The binder covers a surface made mostly of loops, where glycine-rich stretches of backbone run among aromatic, basic and acidic side chains. This surface belongs to the probable polysaccharide deacetylase PdaA from Bacillota, and the binder is a nanobody.

Target sequence: MKKVILVIFCTAILMSGCSSNTADTVSNDVQQVNVSYDQMNNEGIGWGFVRKKGAPPEIPNSQKEVLRKYDCYYIDENAPKTLYLTFDEGYENGYTSKILDVLEQTSTPAAFFVTGPYLENQQELVQRMIDGGHIVGNHTVNHPNLPKQSVETEQKELSDLNKMCEEMYGVSMKYMRPPEGEYSERVLAVAKDMGYRTILWSFAYKDWDINMQQGADYAFNQVTPYLHDGAVLLLHAVSSDNANALEDIINYAKNEGYTFKSLDELQ

Starting nanobody: EVQLVESGGGLVQPGGSLTLSCAASGFTGIIYAMAWYRQAPGKKRELVAYIYADGETDYMKSVKGRFTISRDNAKNSVYLQMNSLRAEDTAVYYCAAEYYSDLLDYWGQGTLVTVSS

Here is the predicted structure of the unmutated complex.
């Protein structure tokens, strides 16, 4: 079982009597892996959709097929009355502690997609996420637009953040979310080959502009009409509106018969 | 490759009207949300109006009822109808196309609106 360098010119190696096989030098085989990425479609696609109240957004079948091929999820299609709560964490705006308090009080699992500066600078909060049974997901070290990077840069952005998380907190990351929600087939393939499940979303609203926070009622009314079976909810933890509305949103959803589940249960 | 191009700015009298337009190119698929921002001299850039692909809108308080945002999803274009213009509406207006996962956006170069008698 020889690997790698198929670029190698096996004939010469075979004539020398070494084995065999294919040489490749040689790592033989994996070889085609390099060629596969170079030949993959790398056109950047920004993740967007037309929202629907009370129902999943409509996504073209061709786009769904690409996502499914690479273990990329925006919804759980087989999960009636189930919600997956997720947060993107680029920086701390003072509300994540309250969010974690609410999640504990309501026994609600969530996922937090974090960048390198967040892992490094917010150690107490990240430890609380872990201790609370929440997922800490990979949002890359530097938040680059991944289709605009080389394969090697994408690999490094993902592996370095996971290494930081393992060294600092003793846990490995199993989920990634692309910066800007922008991906390509190649980006998804690289992430899958590194062992990630890539997580997009089936609902979001404009919650990240800290200068446009309008109060808890605004967040409640932006989120609750759009709940749907298997939804992956994207919220930003920098939002005071979200922090102040989260308990009411969770209680509303539970009263409507929804259960919040960890991404570890997403199929 | 991704471009947002605004047009329609100019000089207008108080109480007058203007329509701003913005065409986005280089995107694939539906842009989740589009917006108009503005920046007056010496001020921070602020959101004026926001529109999702499903047609839901949001407005800053001072323009609500006077400005109307609309979009054409097939053309990836967004429009701002500005009525009852006031001197405080004087600013450079920027078109933006926004994705919800991050604070990073695509922006146009801006178009100047001057409201002056």

Residues are numbered sequentially along each chain, without an antibody numbering scheme. All structures and binding changes here are computational predictions rather than observations.

At the start, CDR1 lies along target residues G48 to R51, CDR2 meets the target's R51 and K206, and CDR3 reaches toward its E180 and W201.

The first mutant carries Y100T in CDR3, where the tyrosine only grazes target W208, L234 and H236. Its complex with the target is predicted to be tighter than the starting one, and the swap is kept. The threonine rests against target G46 and hydrogen-bonds to the backbone of E180. A short side chain with a hydroxyl probably fits this stretch of backbone better than a large ring.

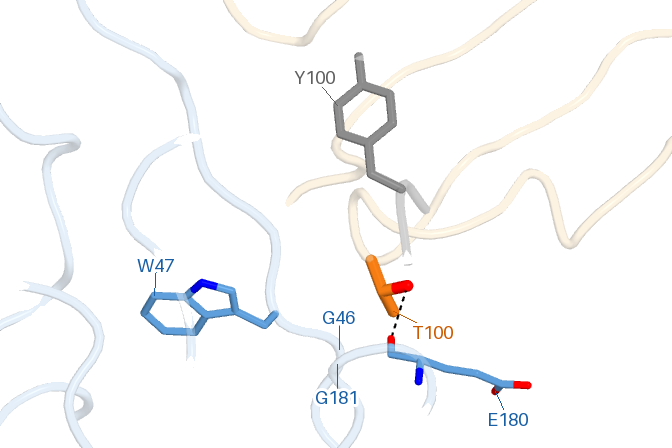
Y100T near target G46, W47, E180 and G181, with the old binder laid onto the new pose, the old side chain gray, the new one orange and target residues blue. These views use one predicted model apiece and draw its polar contacts as dashes; the discussion ignores those that don't recur across predictions.

Next, D54Q in CDR2 is paired with L103H in CDR3. The aspartate forms a salt bridge with target R51 and a hydrogen bond to Y226, while the leucine brushes target E180 and W208. Should the binder carry both swaps, its affinity is expected to fall, so neither is retained. Glutamine preserves the hydrogen bond but loses the salt bridge, and binder E56 turns from target K53 to R51. The missing charge is a plausible cause, though the histidine may contribute.

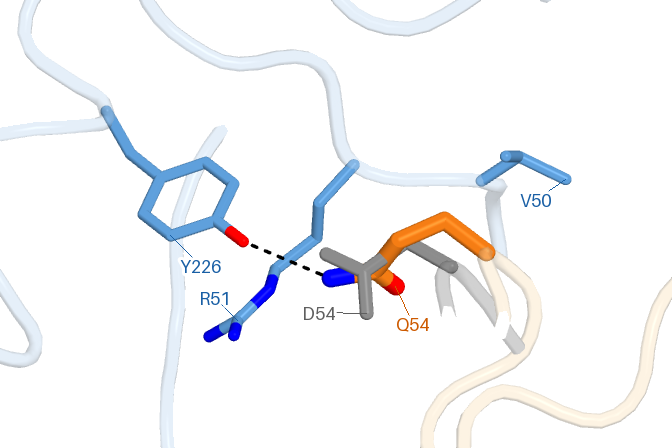
D54Q beside target V50, R51 and Y226.

Another pair combines Y52T with L103V, again replacing that lightly engaged leucine. Binder Y52, in CDR2, lies against target R51 and Y205 and hydrogen-bonds to the backbone of K206. In the presence of these swaps, modelled binding appears greatly diminished. The mutant cannot be placed reliably on the target, so its contacts are unknown. Threonine is probably too short to do the tyrosine's work, but the two swaps are not separated.

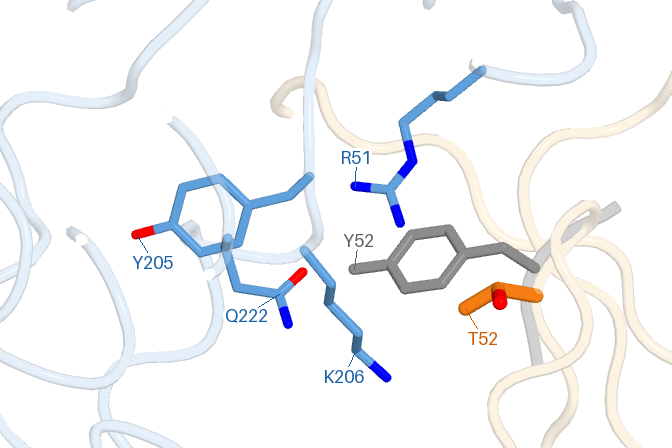
Y52T among target R51, Y205, K206 and Q222.

D54Q, which removes the charge facing target R51, now comes with D102K in CDR3. Binder D102 touches target E180, hydrogen-bonds to H236 and sits near the like charge of D88. The computed complex is far weaker than that of the best design so far, and no dependable pose emerges. Lysine might seem suited to such acidic neighbours. Yet this pair fares worse than the earlier one containing D54Q, suggesting that lysine's length or the loss of the histidine contact is costly.

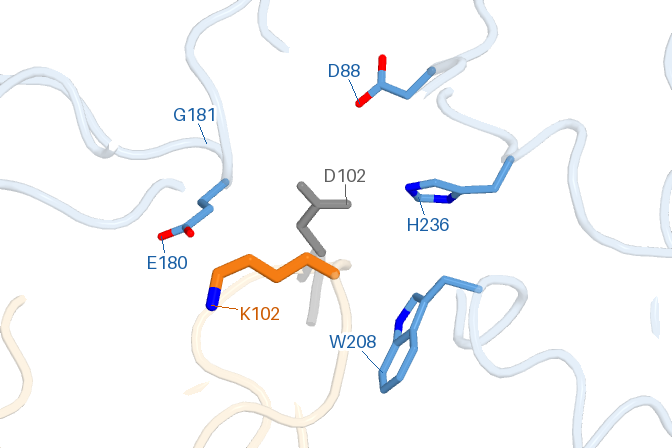
D102K with target D88, E180, G181, W208 and H236.

T28S trims a CDR1 threonine that makes only glancing contact with target E43. With this swap, predicted affinity holds about steady, and threonine stays. The serine hydrogen-bonds to the backbone of target G44, as threonine does in the starting model, so the methyl group seems to matter little.

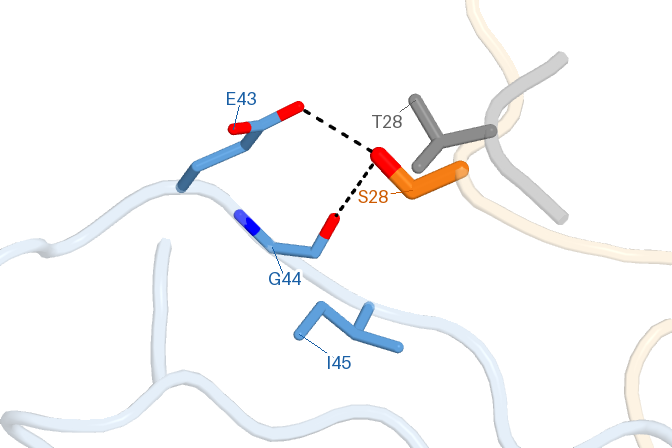
T28S next to target E43, G44 and I45.

D54L changes only the aspartate that links target R51 and Y226. With leucine there, binding appears sharply reduced in the prediction, which yields no trustworthy placement. Leucine can supply neither the salt bridge nor the hydrogen bond, and this single swap supports the inference that those polar links are important.

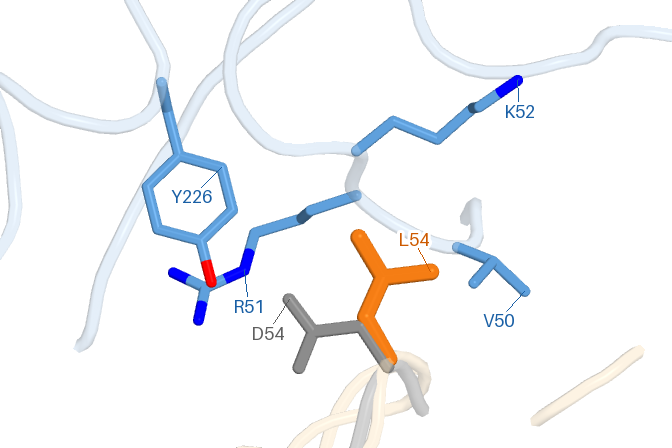
D54L near target V50, R51, K52 and Y226, with the mutant laid onto the earlier design's pose.

In CDR1, Y32F removes a hydroxyl. The tyrosine contacts target G48, F49 and R51 and hydrogen-bonds to the backbone of A204. This mutant is predicted to bind more tightly than the best design so far, and takes its place. Phenylalanine nestles against target F49, R51 and A204. A partly buried hydroxyl must give up water, and perhaps its hydrogen bond here does not repay that cost.

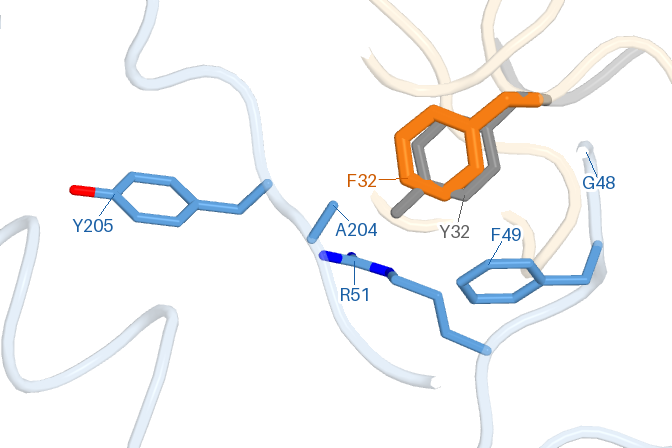
Y32F among target G48, F49, R51, A204 and Y205.

Y99Q and S101G arrive together in CDR3. The tyrosine touches and hydrogen-bonds to the backbone of target G46, and the serine has both kinds of contact with target W201. Should the binder carry the pair, its computed affinity rises, so both go forward. Glutamine stays against target G46, glycine skims A204, Y205, W208 and H236, and binder T28 gains a hydrogen bond to the backbone of target G44. These contacts do not clearly explain the gain. Glycine may let the loop settle more comfortably, but neither swap can be credited alone.

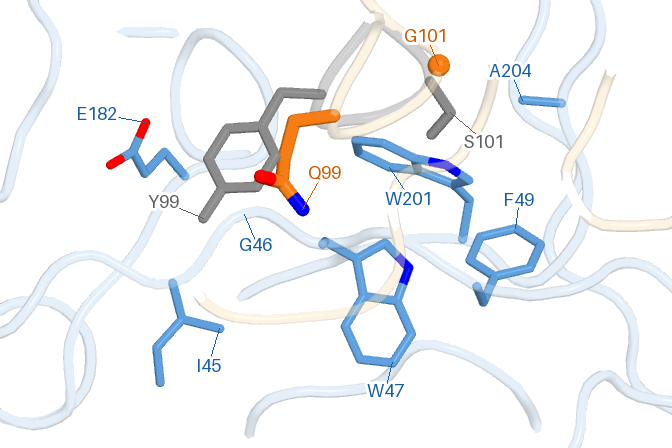
Y99Q and S101G with target I45, G46, W47, F49, E182, W201 and A204.

D58N neutralizes a CDR2 aspartate that now forms a salt bridge with target K206 and hydrogen bonds to Q214 and Y218. In its presence, modelled binding appears essentially unaffected, and aspartate remains. Asparagine retains only its packing against target Y218, but binder E98 picks up a salt bridge with target K206, which may compensate.

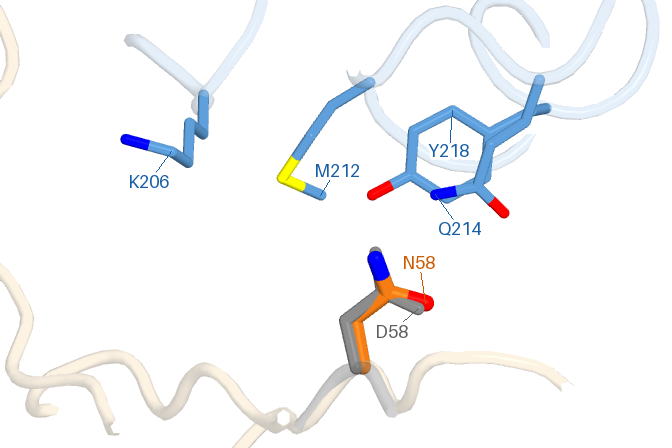
D58N beside target K206, M212, Q214 and Y218.

Y52N and Q99S replace the tyrosine that spans target R51, Y205 and K206 and the glutamine that meets target G46. The resulting complex is predicted to be much less tight than that of the best design so far, with a geometry too uncertain to read. Both mutants that shorten position 52 fare badly, which points to a need for the aromatic ring, although each carries a second swap.

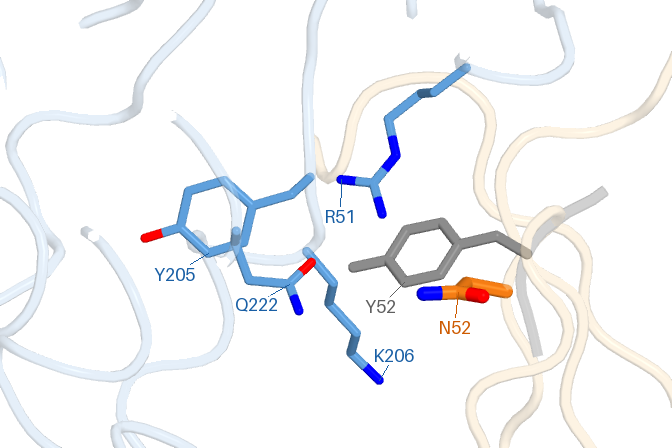
Y52N with target R51, Y205, K206 and Q222.

Q99R and T100S alter neighbours in CDR3. Both old residues touch target G46, and the threonine also meets target W47 and G181 and bonds to the E180 backbone. If the binder takes both, its affinity is expected to stay about level, and they are not adopted. Arginine adds a salt bridge with target E182, and serine hydrogen-bonds to the target backbone at W47, E180 and G181. However, binder D105 now sits near the like charge of target E182. That repulsion, or the cost of stripping water from polar groups, may cancel the added bonds.

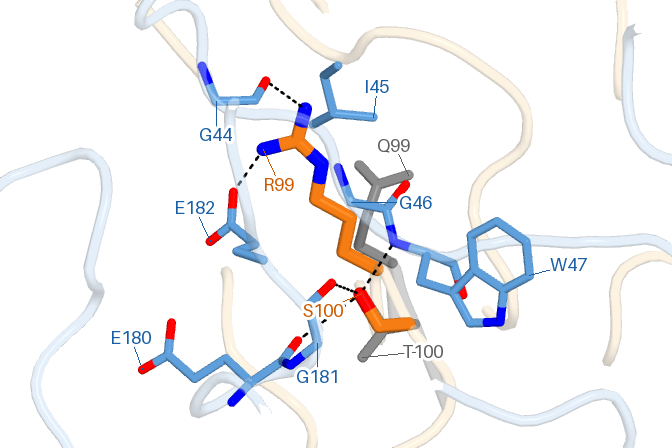
Q99R and T100S near target G44 to W47 and E180 to E182.

T100L exchanges the same threonine, with its bond to the target E180 backbone, for a larger nonpolar residue. Binding appears diminished in the model. Leucine contacts target E180, W201 and L234 but lacks the backbone bond, and among other shifts binder D102 loses its hydrogen bond to target H236. Taken with the tyrosine and serine results, this suggests that the site prefers a small residue bearing a hydroxyl.

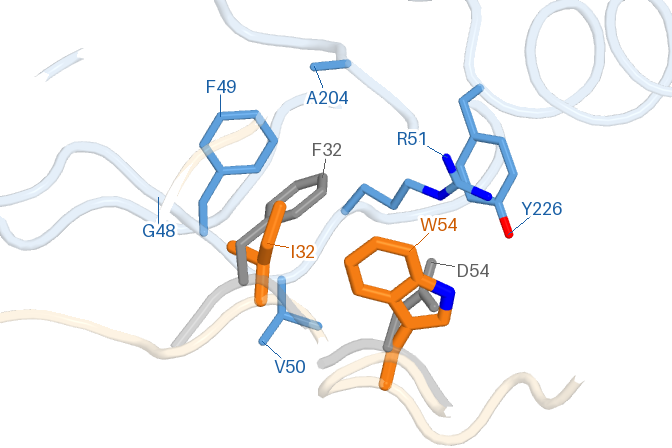
F32I and D54W with target G48, F49, V50, R51, A204 and Y226.

Those two paragraphs of evidence on position 100 bracket one further mutant, made just before T100L, which carries F32I and D54W. The phenylalanine lies against target F49, R51 and A204, and the aspartate links target R51 and Y226. This complex is predicted to be far weaker than that of the best design so far, and has no reliable pose. Given D54L, losing the aspartate could suffice, so isoleucine's own effect is unknown.

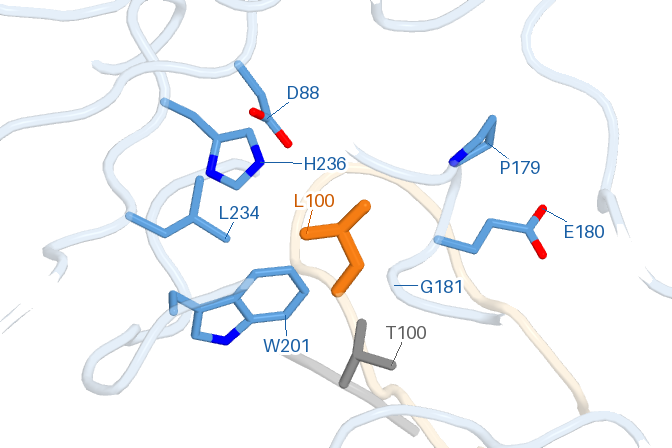
T100L near target D88, E180, G181, W201, L234 and H236, with the old binder laid onto the new pose.

L103Q and D105A act further along CDR3, where the leucine touches target E180 and the aspartate lies close to that same acid. Should the binder carry them, its predicted affinity rises, and both are kept. Glutamine leans on target W208, while alanine makes no lasting contact. Binder L104 reaches target E182, and binder Y37 and E98 engage target K206 as binder D58 gives up its salt bridge. Relief of charge repulsion is a likely contributor, though neither swap is tested alone.

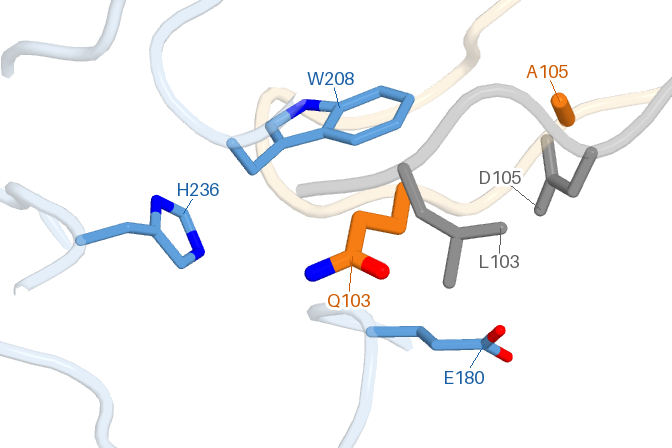
L103Q and D105A with target E180, W208 and H236.

I30W in CDR1 and L104Y in CDR3 enlarge two hydrophobic residues. The isoleucine covers target G48, F49 and V50, and the leucine target E180 and E182. In their presence, computed binding appears about unchanged, so the pair is set aside. Tryptophan keeps target V50 and extends to the target's E58, I59 and P60, while tyrosine keeps only target E180. The larger rings seem to trade contacts without net benefit.

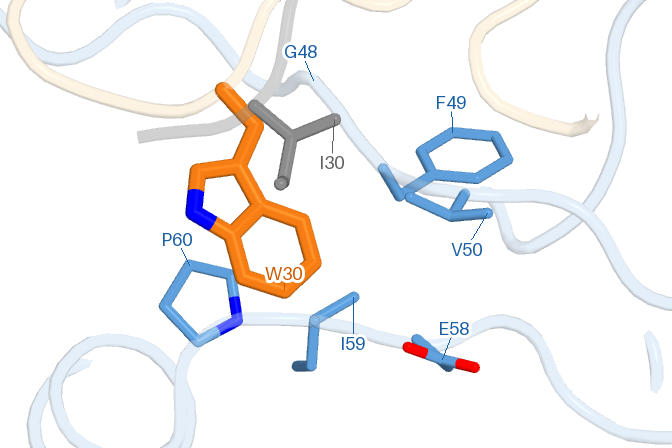
I30W near target G48, F49, V50, E58, I59 and P60.

The best design overall carries Y32F, Y99Q, Y100T, S101G, L103Q and D105A. It is predicted to bind far better than the start, with a confidently modelled interface.

Final sequence: EVQLVESGGGLVQPGGSLTLSCAASGFTGIIFAMAWYRQAPGKKRELVAYIYADGETDYMKSVKGRFTISRDNAKNSVYLQMNSLRAEDTAVYYCAAEQTGDQLAYWGQGTLVTVSS

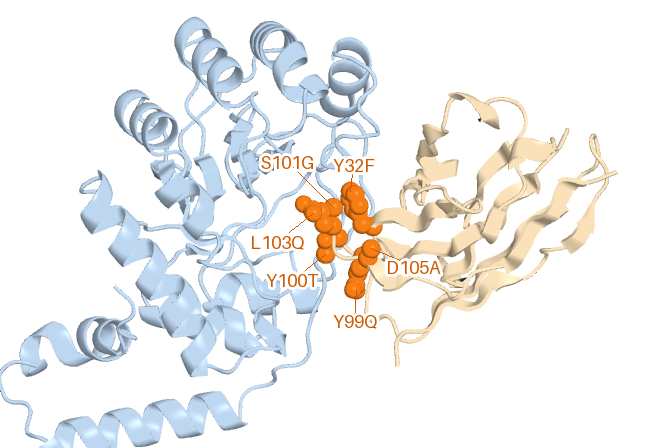
The whole final complex, with the target pale blue, the binder pale orange and side chains that differ from the start as orange spheres.

Around target R51, the predictions favor a binder with phenylalanine at 32, tyrosine at 52 and aspartate at 54. Target K206 is held by binder Y37, L47, Y50 and an acid, either E98 or D58. In CDR3 they favor a small hydroxyl-bearing residue at 100 and retention of D102, along with Q99 and G101, and Q103 and A105, each supported only as a pair. Binder positions 28, 30, 58 and 104 tolerate the swaps tried without gaining from them. The predictions argue against an uncharged residue at 54 or a bulky one at 100 and, less directly, against a short side chain at 52, lysine at 102, or an acid at 105 beside the target's glutamates.